How do you grip a surface where an exposed strand runs beside a helix? Backbone groups need hydrogen-bond partners to replace the water they lose, while greasy patches need side chains of the right shape. That is the problem here, on a Ras-associating domain-containing protein from Clupeocephala, and our binder is a nanobody. All structures and binding effects are model predictions, and experiments could tell a different story.

Target: MELKVWVDGALRVVCGLSQNTSCQDVVISLAQAIGQTGRYVLIMKVRGTERPLVADECPLQQLVQLGQLASEVQFILRRNGSVLRNGPQEEEISAVK

Starting nanobody: QVKLQESGGGLVQPGESLTLSCAVSVRGSRFNAMGWYRQAPGKQREMVASIPSSGIAVYLDSVKGRFTVSRDNTKNTVKLQMNSLKPEDTAIYYCNALRFEGFRQEQYWGQGTQVTVSS

Predicted complex (target, then binder):
Amino acid sequence: MELKVWVDGALRVVCGLSQNTSCQDVVISLAQAIGQTGRYVLIMKVRGTERPLVADECPLQQLVQLGQLASEVQFILRRNGSVLRNGPQEEEISAVK
Amino acid sequence: QVKLQESGGGLVQPGESLTLSCAVSVRGSRFNAMGWYRQAPGKQREMVASIPSSGIAVYLDSVKGRFTVSRDNTKNTVKLQMNSLKPEDTAIYYCNALRFEGFRQEQYWGQGTQVTVSS
């Protein structure tokens, strides 16, 4: 199963998901794929309304709960808390809890 | 020290397939992610496909369904199967490996292999 996620204006497809795949697993995989550390939030956007997912929520289960609206959902990965990146990275990759 | 060596590039016709392979001089399990980037003339290098240690592969949307990344940790290789190639896929393809060591990230790059899809 797969999930499409917007990252810095580029649409990425995350593959190999299950109904039990957590938001944290998705965030870690995306951040590792783009080579960036930091704290991220995975946002579920429906008709202009944004809802951040917490680390232990499962994005595919959230889609099932939305029923017919699931086809309108956009997922967006946002870095939470801008930090200057010219120096050493002090943060591990994580989802917002 | 860490060396990445790509192979499998070439000139093909639209619709044809290529398999890129990347050999890594150290155990692949030491990397948090391995994958492929590409750079066409006059464009910025872009991520094409990546496979983090989780096994959850990530693709650029425009190649999803045509390209498949795979990783063989026992042979320290990463491969990119490219099907249904289009002229837009013409680029130098780079193997990439990423390791987080404490709070630092390290990236390793191959020298690149040319893929040309005839117009």

Numbering runs sequentially along each chain, with no antibody scheme, and residues are the nanobody's unless marked as the target's. Initially, CDR2 pairs with the target strand at V13 and C15 and leans against the target helix spanning S29 to I34. Each candidate is compared with the working design, the best so far.

Q: What does S50F/Y59F/Q105N do? S50 rests against target A33, Y59 pairs backbones with target V13 and touches C15, and Q105 hydrogen-bonds to target G35's backbone.

A: It is predicted to be severely damaging. No reliable pose emerges. Phenylalanine may crowd the helix at position 50, but the changes cannot be separated.

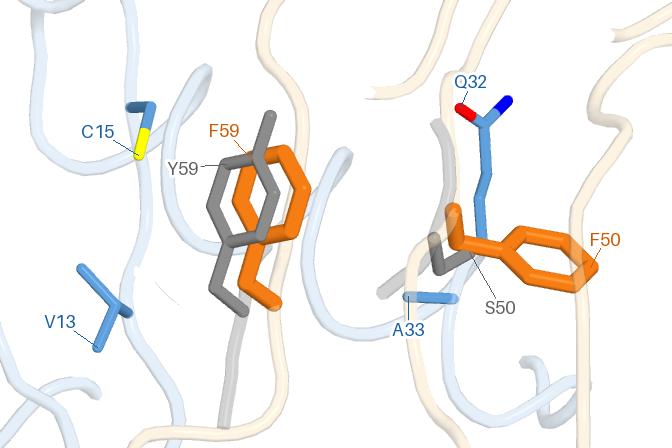
Y59F and S50F near target V13, C15, Q32 and A33, with old side chains gray, new ones orange and target residues blue. The close-ups each come from a single predicted structure, whose polar contacts are dashed; the text counts only contacts that most of the models share.

Q: How about N32P/S50G? N32, in CDR1, only grazes target Q32, while S50 contacts target A33.

A: The pair is predicted to be damaging. Glycine, lacking a side chain, hardly reaches target A33. Some contacts appear elsewhere, but S54 loses its hydrogen bond to target S29, suggesting that CDR2 sits differently.

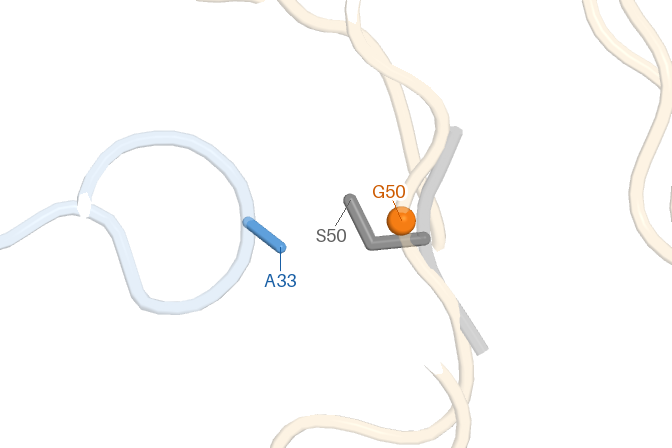
S50G beside target A33.

Q: And A33M/P52T/L98D? A33 touches target Q32, P52 meets target S29 and Q32, and CDR3's L98 lies against target G35.

A: Damaging, the prediction says. M33 adds contact with target A33, but T52 and D98 only brush the helix. Trading nonpolar packing for polar groups may be the cost.

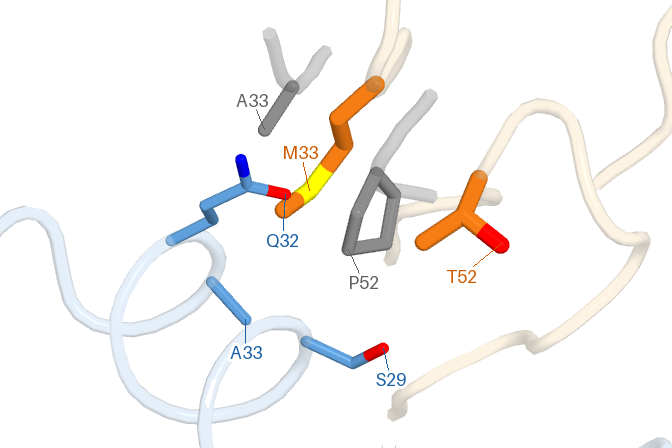
P52T and A33M by target S29, Q32 and A33.

Q: What happens with N32D/Y59N/F103M? N32 skims target Q32, Y59 lines the target strand, and CDR3's F103 touches target E90.

A: Heavy damage is predicted, and the nanobody finds no dependable pose. Losing two aromatic rings might matter, though the culprit is unclear.

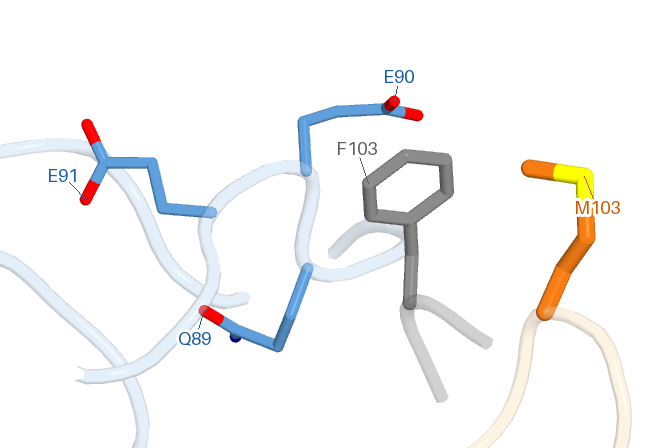
F103M near target Q89, E90 and E91, overlaid on the earlier pose.

Q: Next, Y59P/F100A? Y59 shares a backbone hydrogen bond with target V13, and CDR3's F100 lies against target T37 and I93.

A: This is predicted to be very damaging, with the placement left uncertain. Proline has no backbone NH and suits strands poorly, so it plausibly disrupts the pairing.

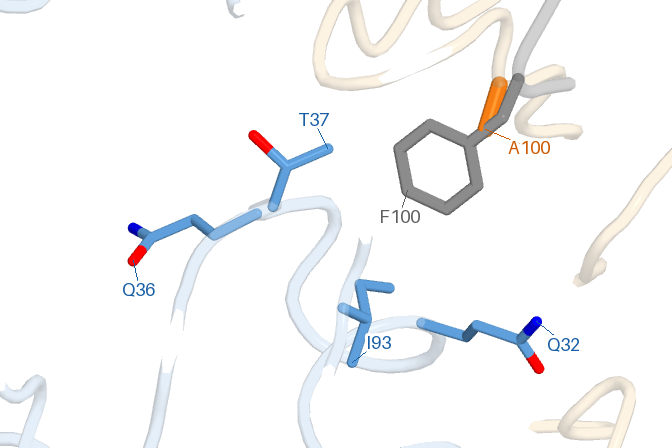
F100A near target T37 and I93, overlaid on the earlier pose.

Q: How does V58L/Y59W fare? V58 nestles among target R12, V14, L30 and A33, and Y59 covers target C15.

A: The prediction is strongly damaging. No convincing complex forms, perhaps because two larger side chains overcrowd the strand pairing.

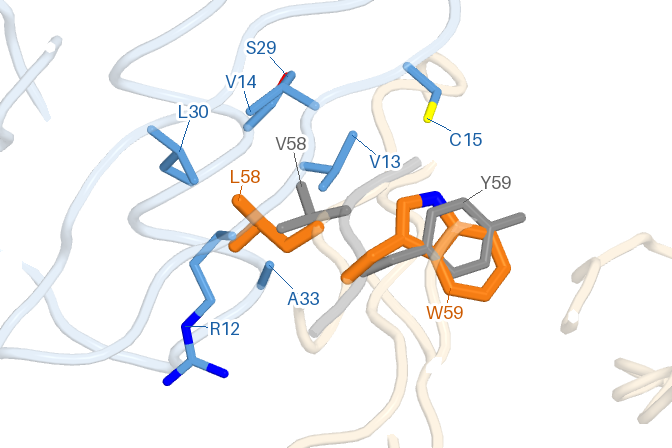
V58L and Y59W by target V13, V14, C15 and L30, overlaid on the earlier pose.

Q: What of V58K/F103S? V58 sits between the target's strand and helix, and F103 meets target E90.

A: These changes are predicted to be highly damaging, leaving no trustworthy pose. Burying lysine's charge against target V14 and L30 would likely be expensive.

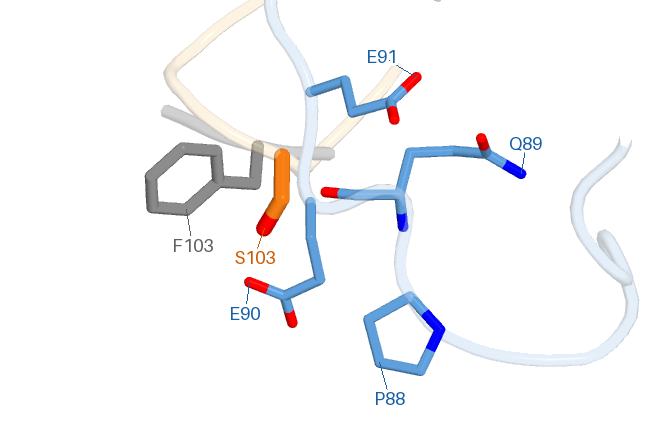
F103S near target Q89, E90 and E91, overlaid on the earlier pose.

Q: What about V58T/L98I? V58 occupies that same hollow, and L98 touches target G35.

A: Although conservative, the pair is predicted to be severely damaging. The pose is unresolved. Threonine keeps valine's shape but may bring an unwelcome hydroxyl into greasy surroundings.

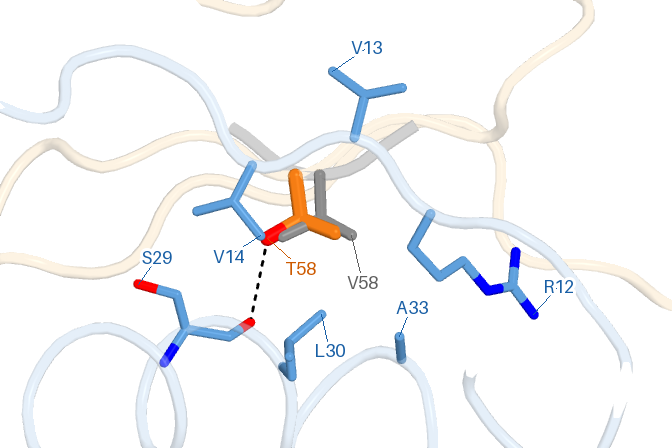
V58T among target R12, V14, L30 and A33.

Q: Where does P52S/Y59M/L98F lead? P52 contacts target S29 and Q32, Y59 target V13 and C15, and L98 target G35.

A: It is predicted to be damaging. M59 keeps the backbone bond but loses target C15, S52 scarcely touches the helix, and F98 shifts to target Q32. Thinner CDR2 packing is a plausible cause.

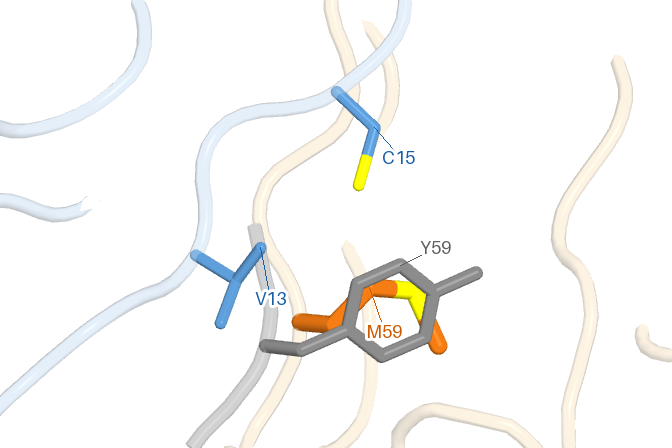
Y59M beside target V13 and C15.

Q: How does V58I/Y59R compare? V58 spans target R12, V14, L30 and A33, and Y59 runs along target V13 and C15.

A: It comes out as strongly damaging in the prediction. Yet both positions keep their contacts, I58 adds target S29, and R59 forms a salt bridge with target E2. These contacts do not explain the drop.

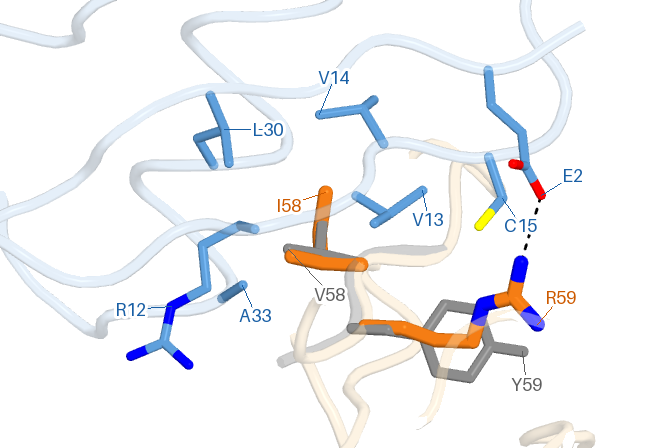
V58I and Y59R near target E2, V13, V14, C15 and L30.

Q: What follows from S50R/A57V? S50 touches target A33, and A57 pairs backbones with target C15.

A: The predicted effect is very damaging. R50 hydrogen-bonds to the backbone of target Q32 and A33, and V57 preserves the pairing. Crowding or a partly buried charge might outweigh those bonds, but the contacts show no clear cause.

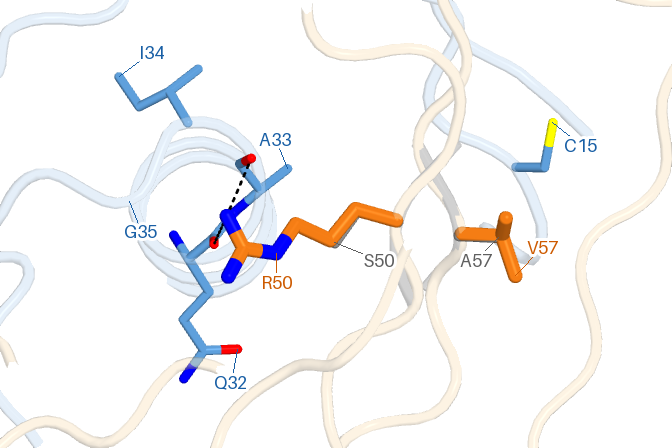
S50R and A57V near target C15, Q32 and A33.

Q: And N32Y/F100W/F103W? N32 grazes target Q32, F100 meets target T37 and I93, and F103 meets target E90.

A: Major damage is predicted. No clear pose survives, possibly because the loops cannot accommodate all three larger side chains.

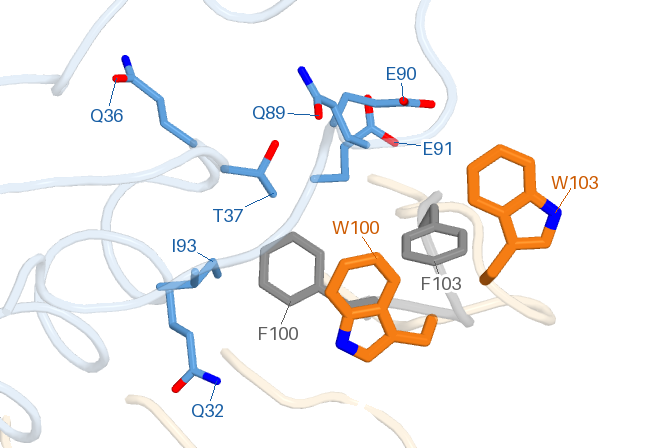
F100W and F103W near target T37, E90 and I93.

Q: What does S50G/I56F/Y59W bring? S50 touches target A33, I56 target L17 and S29, and Y59 target V13 and C15.

A: The trio is predicted to be damaging. F56 spreads over target V14 through L17, T21 and S29, but G50 loses contact and W59 leaves target C15, which may offset that gain. Since W59 permits a pose here, V58L looks more suspect in the earlier pairing.

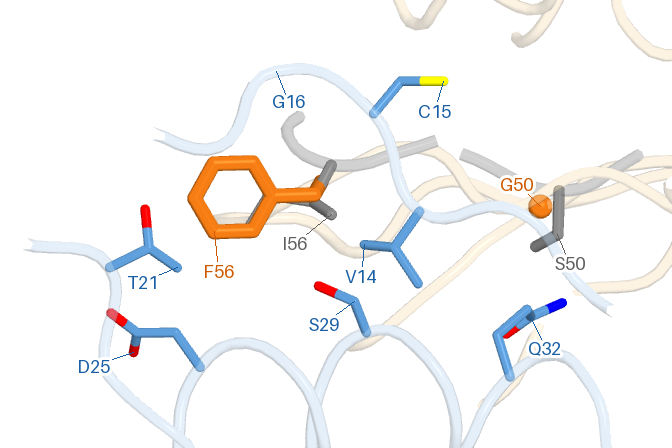
I56F and S50G near target C15, G16, T21, S29 and Q32.

Q: How about I56W/Q105R? I56 lies against target L17 and S29, and Q105 bonds to target G35's backbone.

A: This is predicted to be tolerated, with essentially no difference, so the working design stays. W56 hydrogen-bonds to target G16's backbone and reaches T21 and D25 but gives up S29, while R105 retains the bond to target G35. The exchange appears roughly even.

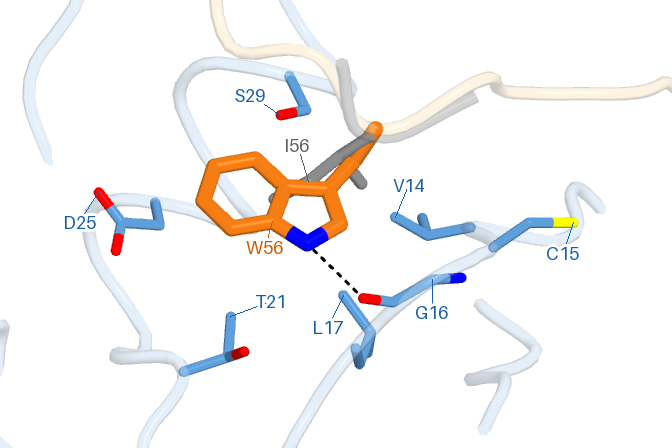
I56W by target G16, L17, T21 and D25.

Q: What happens with A33K/S54N? A33 contacts target Q32, and S54 hydrogen-bonds to target S29.

A: The pair is predicted to be advantageous and becomes the working design. K33 still touches target Q32, while N54 only skims target D25 and S29. I56's backbone now bonds to target S29 and M47 reaches target A33, so the benefit may be indirect.

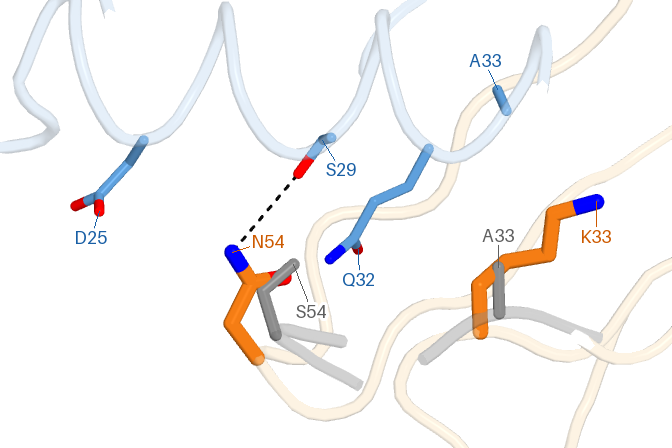
A33K and S54N near target D25, S29, Q32 and A33.

Q: What about P52M/Q105S? P52 now just brushes target S29 and Q32, while Q105 bonds to target G35 and touches T37.

A: Predicted to be advantageous, both changes are carried forward. M52 lies across target S29, Q32 and A33. S105 gives up its position's hydrogen bond, but Y37 and S50 gain bonds to the backbone of target I34 and A33, respectively. Methionine's flexible chain probably helps seat the helix.

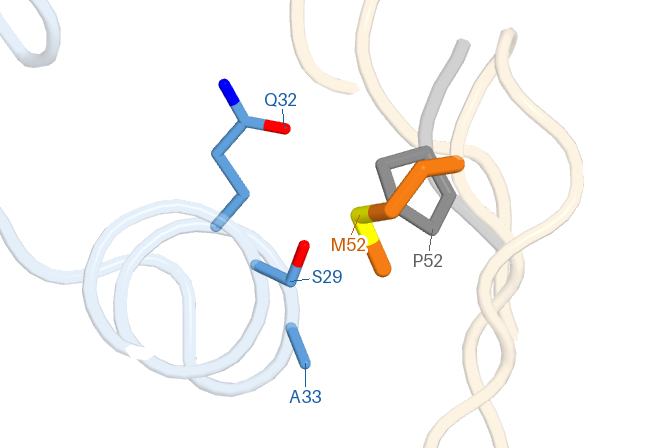
P52M against target S29, Q32 and A33.

Q: How does I56Y/L98Y fare? I56 touches target L17 and S29, and L98 now rests on target Q32.

A: This candidate is predicted to be severely damaging. Both tyrosines keep the old contacts, Y56 adding target G16 and D25 and Y98 adding target G35. The contacts leave the result unexplained.

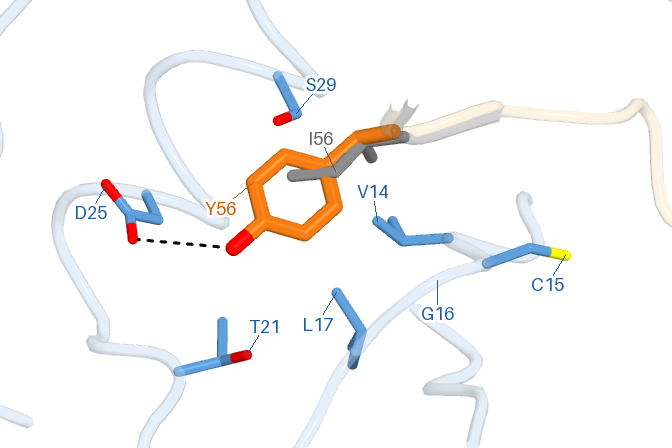
I56Y near target G16, L17, D25 and S29.

Q: And F100Y/E101V/F103A? F100 now meets target Q32 and V96, while E101 and F103 make no lasting contact.

A: These changes are predicted to be advantageous, and all are kept. Y100 touches only target Q32, positions 101 and 103 stay off the target, and L98 loses its contact. Nothing here explains the gain, though CDR3's shape may have shifted.

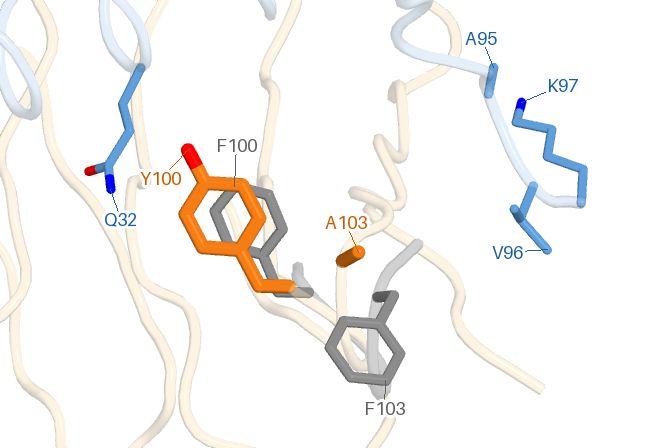
F100Y and F103A near target Q32 and V96.

That candidate is the best overall. Carrying A33K/P52M/S54N/F100Y/E101V/F103A/Q105S, it is predicted to be far better than the start, with a confidently modelled interface.

Final nanobody: QVKLQESGGGLVQPGESLTLSCAVSVRGSRFNKMGWYRQAPGKQREMVASIMSNGIAVYLDSVKGRFTVSRDNTKNTVKLQMNSLKPEDTAIYYCNALRYVGARSEQYWGQGTQVTVSS

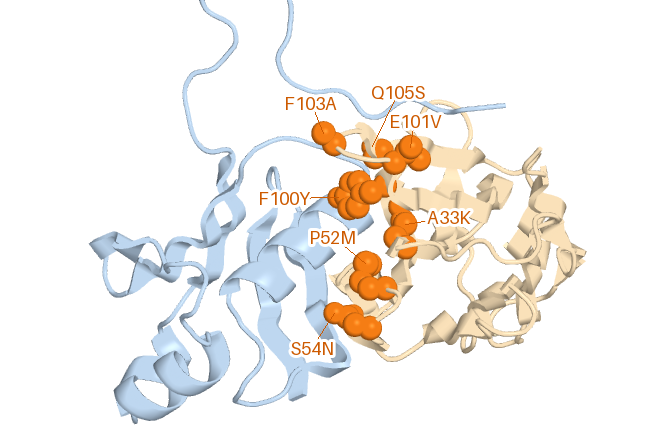
The final complex, target pale blue and nanobody pale orange, with side chains that differ from the start as orange spheres.

So what does this target want? Along its strand, the predictions favor backbone pairing from A57, Y59 and D61 to target C15, V13 and L11, with salt bridges from D61 to target K4 and from K64 to target E2. They favor a compact, nonpolar valine at 58 and tyrosine at 59. Every candidate altering either fell behind, though always with other changes present.

At the helix, they favor a long nonpolar side chain at 52, a small serine at 50, and hydrogen bonds from K33, Y37, S50 and Q107 to the target backbone between Q32 and G35. Isoleucine suffices at 56, and CDR3 needs only light contact. They argue against glycine or bulk at 50, proline in the paired strand, and adding large side chains simply to collect more contacts.